Engineer: This site asks a binder to cover exposed aromatic and aliphatic side chains while also satisfying the charges and loop backbone groups around them. It lies on a phosphoglycerate mutase from Bacteroidota, and the binder is a helical miniprotein of 79 residues.

The target sequence is: MRGSLILFFLVIGSSLWAQESTTYYLIRHAEKDRVNPGNSNPHLTKKGKQRAQYWNKVFEGVVFDCIYSTPYFRTIETVKPTALQQQLPIFYYDMKRLYNDEFKDKNRGKTVLVVGHSNTTPYLANAILKKEVYPEINDRVNGLLYIIHVRGEIASGQVLSID

The starting binder is: QDDDDEEELLELLDEEEMKLLKEFMKKYGFKNLKEMIEFLKKLSKKVNSYREFYKKLSALYGGDITFVILFIYFQQLQQ

Predicted complex (target, then binder):
Amino acid sequence: MRGSLILFFLVIGSSLWAQESTTYYLIRHAEKDRVNPGNSNPHLTKKGKQRAQYWNKVFEGVVFDCIYSTPYFRTIETVKPTALQQQLPIFYYDMKRLYNDEFKDKNRGKTVLVVGHSNTTPYLANAILKKEVYPEINDRVNGLLYIIHVRGEIASGQVLSID
Amino acid sequence: QDDDDEEELLELLDEEEMKLLKEFMKKYGFKNLKEMIEFLKKLSKKVNSYREFYKKLSALYGGDITFVILFIYFQQLQQ
């Protein structure tokens, strides 16, 4: 029965060399309400809510498997339109234990959205890259998109300004 | 206190989502969020994934309210 053996080897060979890749999309929360500086958990401004909708538009060609957020109104609200559109839950992560072995294993081979803060977002990007590439985000900048690709032990990334 | 947890969850909803939630809870006789969450918890045991759960609830209740009730449910699970 035929040349099935040759096709079988070609399929197996292709599978053996294709390692799963993980793609992280990292953003800072959108514009927060700054009226009360003592409020540790402000909501987004109207402009911030418009940016949250715009992030959903930016991501329309991307199929996420997971969405992670810190447990703050501003971060949750930033990704809520995308979560609604893609019918995904928003999972919390602990900023102090971000990018440990459990997180890496859980997300291996997946396309992942992570929303954080001006300090934690570039920190996560650098942790994934295993090098200090990105500085802390300026307090008034809310449109940076970090895209980090991971395959095995190799990671590469870029940052885009989406305004 | 117990009511503080419910208020914090509700602060994540906008006006339209709160309206949808209130109408849903009145229509189906949930006295409070705890009753709705327990109902959803029982239903969650009959599905194997979030997407399956979402599809089943959407077929029963519509997509907009499904996102709202599942959003509340999953935020509560992470408390």

How do they meet?

Analyst: The structures and binding outcomes here are all computed by a model, not measured. Binder helix 1 lies against target Phe73 and Ile76, and binder Glu17, in helix 2, forms a salt bridge with target Lys80. Helix 4 follows the target from Gln86 to Pro89. Helix 5 covers target Ile76, Lys80 and Leu84 and reaches the loop from Pro89 to Tyr92.

Engineer: What does p.Arg51Tyr/p.Tyr54His do?

Analyst: It underperforms the starting design in silico. In binder helix 4, Arg51 hydrogen-bonds to the backbone of target Gln86, and Tyr54 rests against target Gln87. The mutant has no reliable placement. Trading a flexible donor for a stiff ring and shrinking the nearby aromatic may spoil the fit, but the two effects cannot be separated.

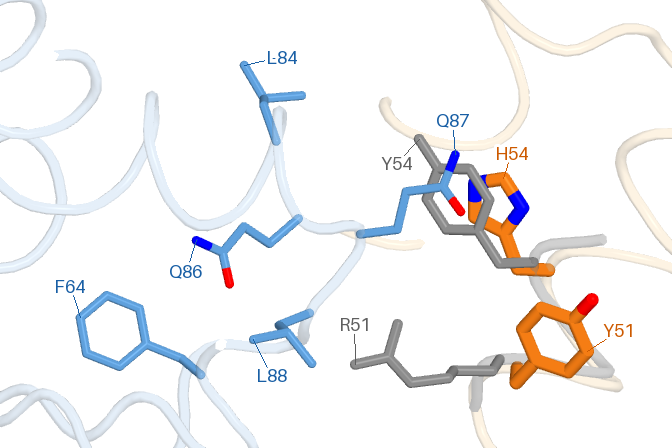
The p.Arg51Tyr/p.Tyr54His substitutions near target Gln86, Gln87 and Leu88, with old side chains gray, new ones orange and target residues blue. In every panel, a dashed line is a polar contact in that particular model; the discussion ignores those that don't recur across predictions.

Engineer: And p.Ser58Asn, in the same helix?

Analyst: That underperforms in silico too. Binder Ser58 makes no consistent target contact, and the mutant's pose is uncertain. A larger amide might be awkward here, though the contacts do not explain the result.

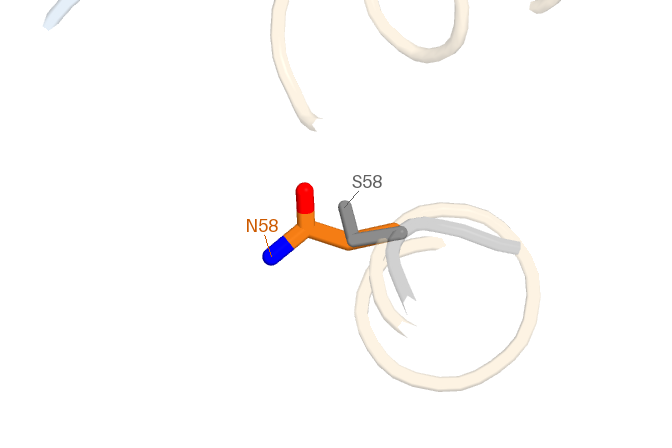
The p.Ser58Asn substitution, overlaid on the earlier design's pose.

Engineer: How does p.Tyr50Val/p.Gln75Phe fare?

Analyst: It underperforms by a wide margin in silico. Binder Tyr50, in helix 4, spreads across target Gln87, Leu88 and Pro89, while Gln75, in helix 5, touches and hydrogen-bonds to target Tyr92. No dependable pose emerges for the mutant. Valine lacks the ring's reach and phenylalanine lacks the amide, so either could contribute.

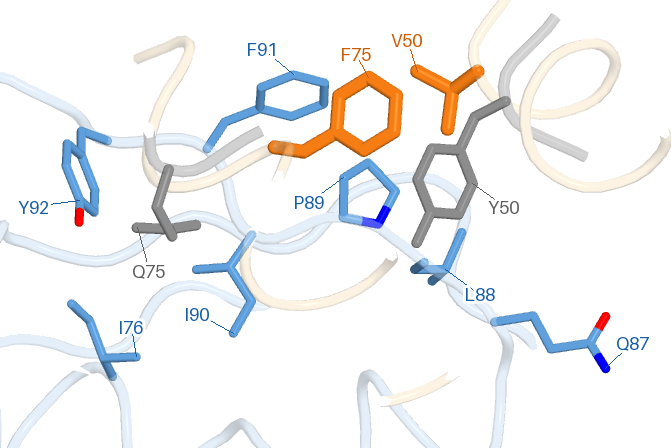
The p.Tyr50Val/p.Gln75Phe substitutions on the earlier pose, near target Gln87, Leu88, Pro89 and Tyr92.

Engineer: What about p.Leu13Ala/p.Arg51Gln/p.Gln78Asp?

Analyst: In silico it underperforms severely, with no settled pose. Binder Leu13, in a loop, only grazes target Lys80, and Arg51 bonds to the backbone of target Gln86. Binder Gln78, in helix 5, hydrogen-bonds to the backbone of target Ile90 and Tyr92. Aspartate is shorter and cannot donate as an amide does, a plausible cost that this combination does not isolate.

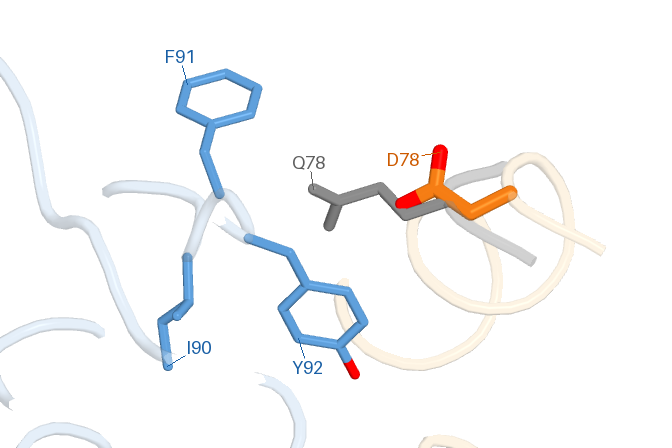
The p.Gln78Asp substitution on the earlier pose, beside target Ile90, Phe91 and Tyr92.

Engineer: What happens with p.Lys56Thr?

Analyst: The mutant greatly underperforms in silico and cannot be placed with confidence. Binder Lys56 has no lasting contact with the target, so the interface offers no explanation. Threonine's branched side chain is less favorable in helices and might disturb helix 4.

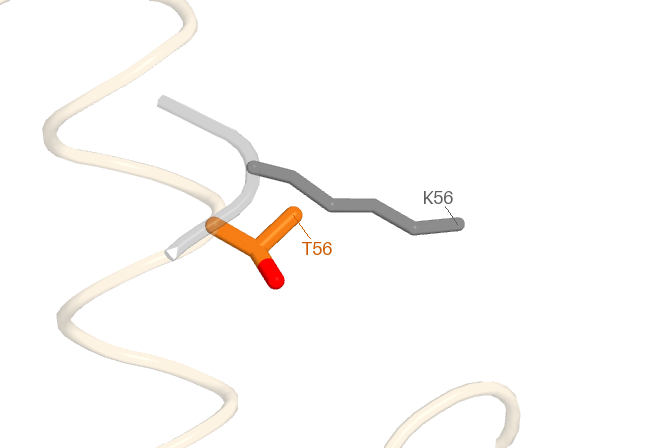
The p.Lys56Thr substitution, with no target residue near enough to draw.

Engineer: And p.Glu11Gln/p.Leu43Ile/p.Tyr50Phe?

Analyst: It also underperforms heavily in silico. Binder Glu11, in helix 1, lies against target Phe73; Leu43, in helix 3, has no regular target partner; and Tyr50 covers the target loop around Leu88. The substitutions remove a charge, alter branching and delete a hydroxyl. With the resulting pose uncertain, none can be singled out.

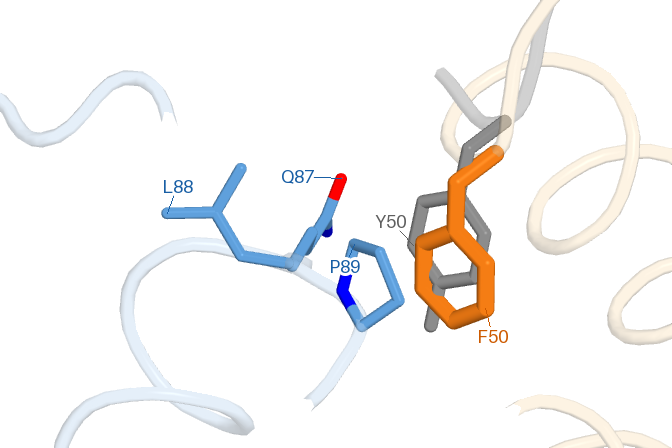
The p.Tyr50Phe substitution beside target Gln87, Leu88 and Pro89.

Engineer: What comes of p.Tyr50Arg/p.Arg51Val?

Analyst: This pair underperforms sharply in silico, leaving the starting design as the running best. There is no trustworthy pose. Arginine probably replaces the flat ring poorly against target Leu88 and Pro89, and valine's side chain cannot hydrogen-bond to the backbone of target Gln86.

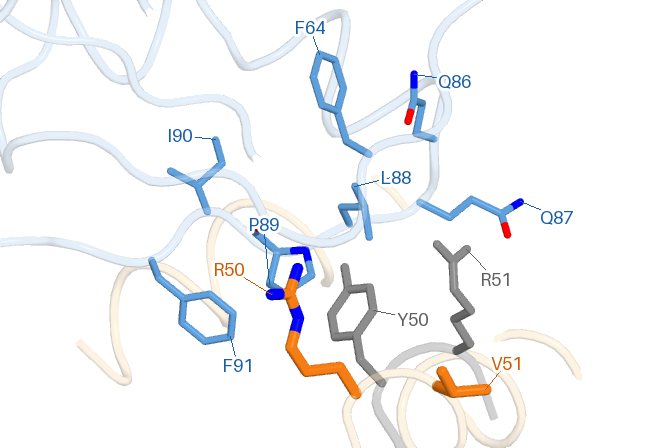
The p.Tyr50Arg/p.Arg51Val substitutions on the earlier pose, near target Gln86 through Phe91.

Engineer: How about p.Leu12Tyr, in helix 1?

Analyst: It outperforms the start in silico and becomes the running best. Like leucine, binder Tyr12 sits against target Phe73 and Ile76 and keeps a backbone hydrogen bond to target Lys80. Since the partners are unchanged, the likely advantage is that a broad aromatic ring covers this hydrophobic patch more fully.

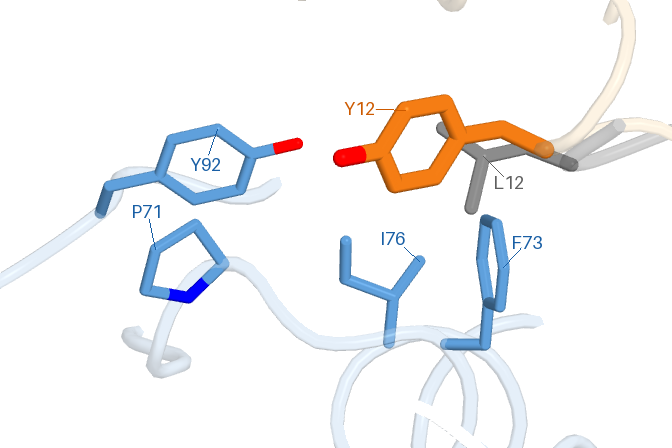
The p.Leu12Tyr substitution among target Pro71, Phe73, Ile76 and Tyr92.

Engineer: With Tyr12 carried forward, what does p.Tyr50Phe do alone?

Analyst: It underperforms the running best in silico. Binder Phe50 still meets target Gln87, Leu88 and Pro89, so no lost partner accounts for it. The only chemical difference is the hydroxyl, which suggests that a polar tip suits this ring's position beside the target loop.

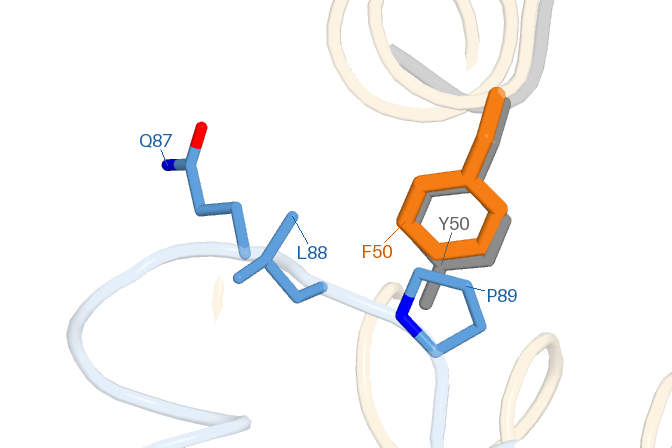
The p.Tyr50Phe substitution with target Gln87, Leu88 and Pro89.

Engineer: And p.Gln78Arg?

Analyst: That mutant underperforms substantially in silico. Binder Gln78 hydrogen-bonds to the backbone of target Ile90 and Tyr92 and lies against the Phe91 and Tyr92 side of that loop. Arginine retains only the packing with target Tyr92. An amide can both donate and accept hydrogen bonds, which probably matches this exposed backbone better than a longer side chain that only donates.

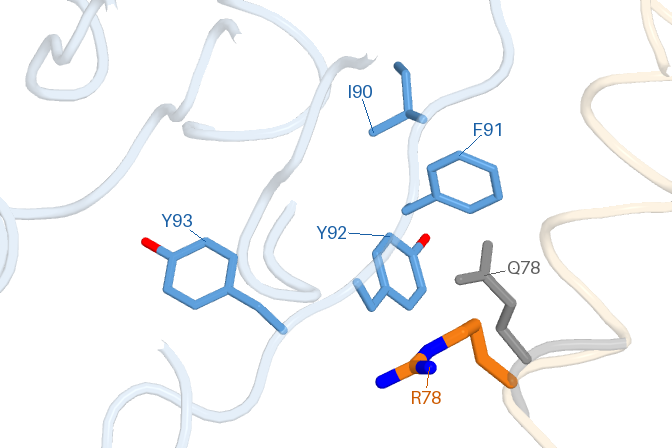
The p.Gln78Arg substitution beside target Ile90, Phe91, Tyr92 and Tyr93.

Engineer: What is the result for p.Gln75Leu?

Analyst: In silico it underperforms the running best by a large margin. Binder Gln75 hydrogen-bonds to target Tyr92, which leucine's side chain cannot do, and the mutant finds no convincing pose. The interface as it stands may depend on that polar contact.

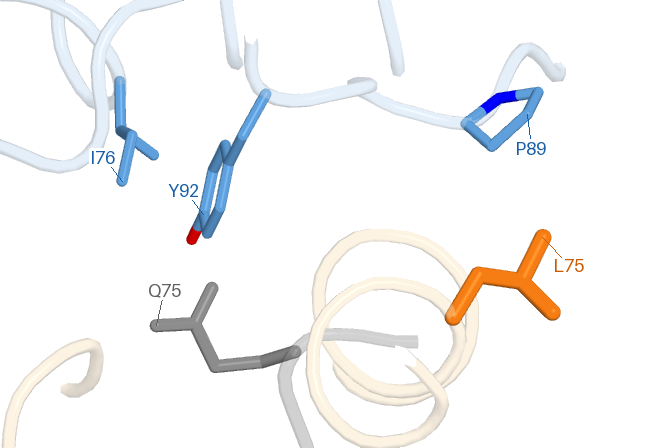
The p.Gln75Leu substitution on the earlier pose, near target Ile76, Pro89 and Tyr92.

Engineer: How does p.Glu11Gln do by itself?

Analyst: It underperforms in silico. Binder residue 11 stays against target Phe73, so packing does not explain the difference. Glutamine keeps the length but drops the negative charge, hinting that the carboxylate is useful here.

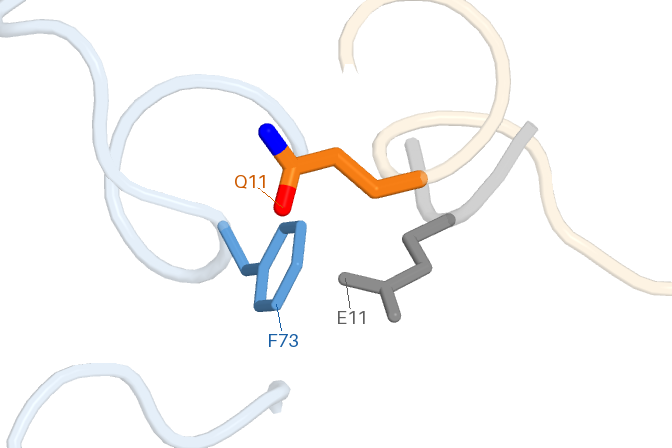
The p.Glu11Gln substitution next to target Phe73.

Engineer: What about p.Glu8Met/p.Gly63Arg/p.Phe67Ala?

Analyst: Together they outperform the running best in silico, and all are carried forward. In helix 1, binder Met8 brushes target Phe73, where glutamate has no steady partner. In helix 5, Arg63 hydrogen-bonds to the backbone of target Gln85 and lies along Gln87, contacts that glycine lacks. Binder Ala67 keeps target Leu84 but gives up the phenylalanine's contacts with target Lys80 and Ala83.

Elsewhere, binder Glu11 gains a hydrogen bond to target His43, and binder Tyr50 reaches target Phe91 and bonds to the backbone of Asp65. Binder Gln75 stops packing against target Tyr92 but retains its hydrogen bond. Less bulk at position 67 and more reach at 63 may let the binder settle differently, though no single substitution can take the credit.

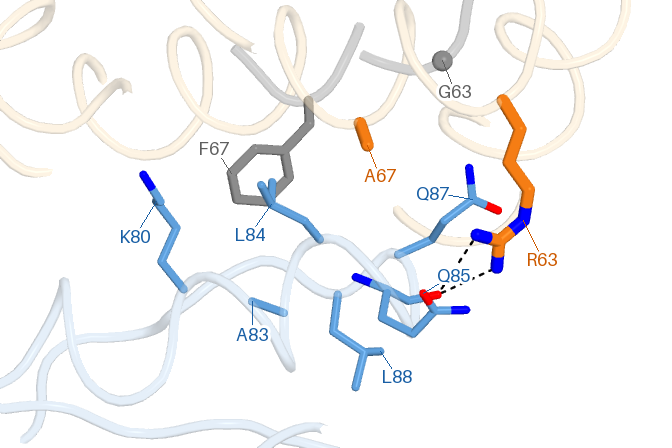
The p.Gly63Arg/p.Phe67Ala substitutions near target Lys80, Ala83, Leu84, Gln85 and Gln87.

Engineer: From there, how does p.Glu11Arg/p.Tyr12Ser fare?

Analyst: It underperforms severely in silico. Binder Arg11 still touches target Phe73 but loses the bond to His43. Binder Ser12 preserves the backbone bond to target Lys80 while losing the packing against Phe73 and Ile76, presumably because it is too small. Farther away, binder Tyr50 shifts from target Asp65 and Phe91 to Gln87, and binder Arg51 loses the salt bridge it now makes with target Asp65. Changes in helix 1 thus seem to spread across the interface.

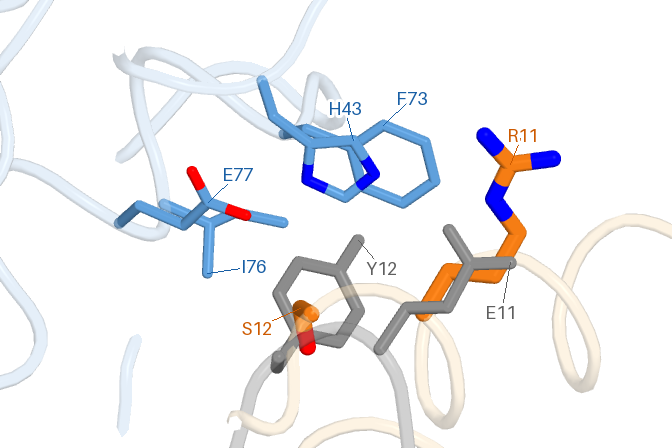
The p.Glu11Arg/p.Tyr12Ser substitutions near target His43, Phe73, Ile76 and Glu77.

Engineer: And p.Glu11Asp?

Analyst: The mutant greatly underperforms in silico. Aspartate keeps the charge and the contact with target Phe73, but the hydrogen bond to target His43 disappears. Binder Tyr50 also loses its bond to target Asp65, and both it and binder Tyr54 come away from target Leu88. Being one methylene shorter probably puts the histidine out of reach. Taken with the glutamine mutant, this suggests that both length and charge matter.

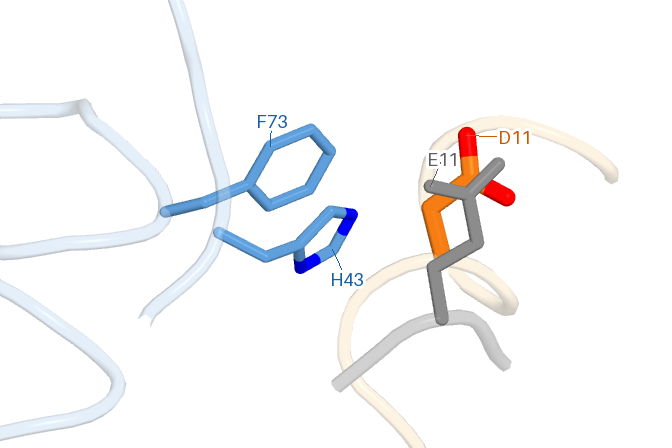
The p.Glu11Asp substitution beside target His43 and Phe73.

Engineer: What does p.Arg51Gly/p.Arg63Gln/p.Phe74Tyr give?

Analyst: A mutant that underperforms heavily in silico. Binder Gly51 loses arginine's salt bridge and backbone hydrogen bond with target Asp65. Binder Gln63 no longer bonds to target Gln85 and only skims Gln87. In helix 5, Tyr74 hardly meets target Pro89, against which phenylalanine rests. Binder Tyr50 also leaves target Asp65 and Phe91 for Gln87. Losing the arginines' reach is a plausible cause, but glycine may loosen helix 4 and the added hydroxyl may fit poorly.

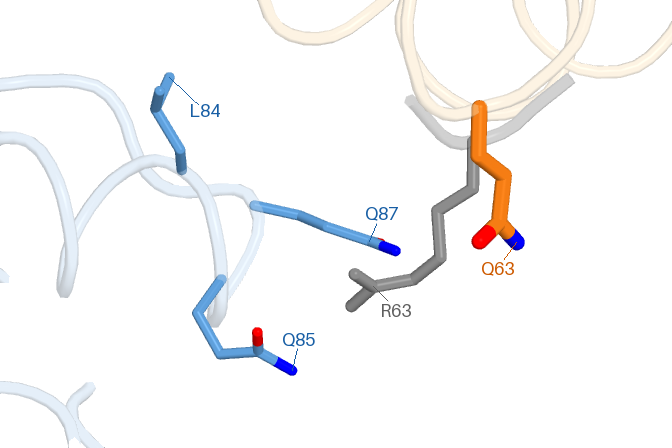
The p.Arg63Gln substitution near target Leu84, Gln85 and Gln87.

Engineer: How about p.Glu11Leu/p.Arg51Asn/p.Gln78Thr?

Analyst: It underperforms by a wide margin in silico, and its placement is unresolved. The original binder residues hydrogen-bond to target His43, Asp65 and the Ile90 and Tyr92 backbone, respectively. Leucine has no polar group, and asparagine and threonine are shorter than what they replace, so widely separated anchors may weaken together.

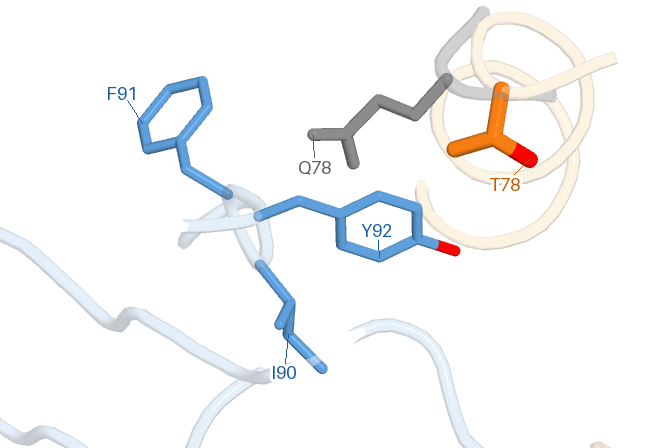
The p.Gln78Thr substitution on the earlier pose, beside target Ile90, Phe91 and Tyr92.

Engineer: And p.Asn48Lys/p.Gln75Leu?

Analyst: This pair outperforms the running best in silico and is kept. Binder position 48 lies in a loop and has no stable target contact as either residue. Binder Leu75 trades the hydrogen bond to target Tyr92 for packing against Ile76 and Tyr92, while binder Phe71 gains contact with target Ile90. Leucine alone underperforms strongly in the earlier background, so its value appears to depend on context. The intervening substitutions may position it better, or Lys48 may help indirectly; these mutants do not distinguish the two.

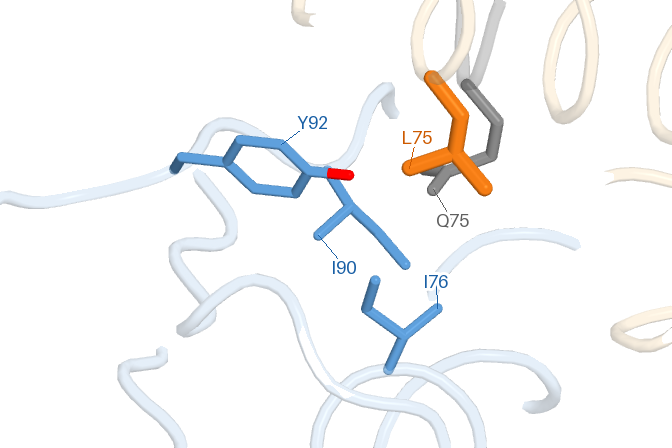
The p.Gln75Leu substitution among target Ile76, Ile90 and Tyr92.

Engineer: Which design is best overall?

Analyst: The one carrying p.Glu8Met/p.Leu12Tyr/p.Asn48Lys/p.Gly63Arg/p.Phe67Ala/p.Gln75Leu. It far outperforms the start in silico, and its interface is confidently predicted.

Its sequence is: QDDDDEEMLLEYLDEEEMKLLKEFMKKYGFKNLKEMIEFLKKLSKKVKSYREFYKKLSALYGRDITAVILFIYFLQLQQ

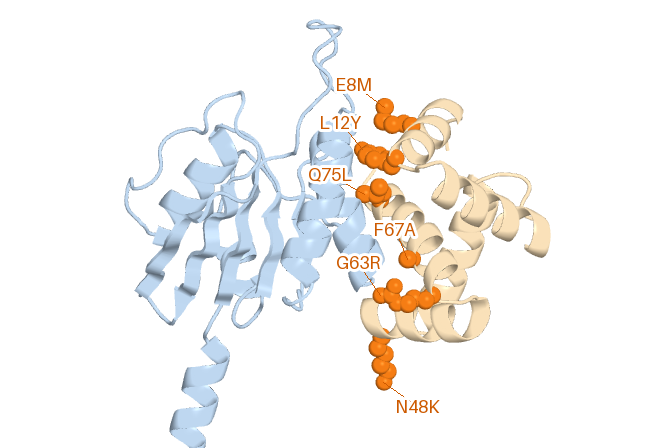
The whole final complex, with the target pale blue, the binder pale orange and side chains that differ from the start as orange spheres.

Engineer: So what does this target want from a binder?

Analyst: The predictions favor hydrophobic cover held in place by polar side chains of suitable length. An aromatic at binder position 12 covers target Phe73 and Ile76, with Met8 alongside. Binder Phe71 spans target Ile76, Lys80, Leu84 and Ile90, while binder Tyr50, Tyr54 and Phe74 gather around target Pro89. Small Ala67 and aliphatic Leu75 fit too, although their support comes only from combinations.

For polar contacts, they favor binder Glu11 at target His43, Tyr50 and Arg51 at target Asp65, Arg63 at the backbone of target Gln85, and Gln78 at the backbone of target Ile90 and Tyr92. Binder Glu17 pairs with target Lys80, and binder Ser58 now hydrogen-bonds to target Gln87.

Within the binder, the predictions argue against shortening or neutralizing Glu11, removing the Tyr50 hydroxyl, or replacing the Gln78 amide. Every combination that replaces Arg51 also underperforms. Even positions with no steady target contact need care, as threonine at 56 shows.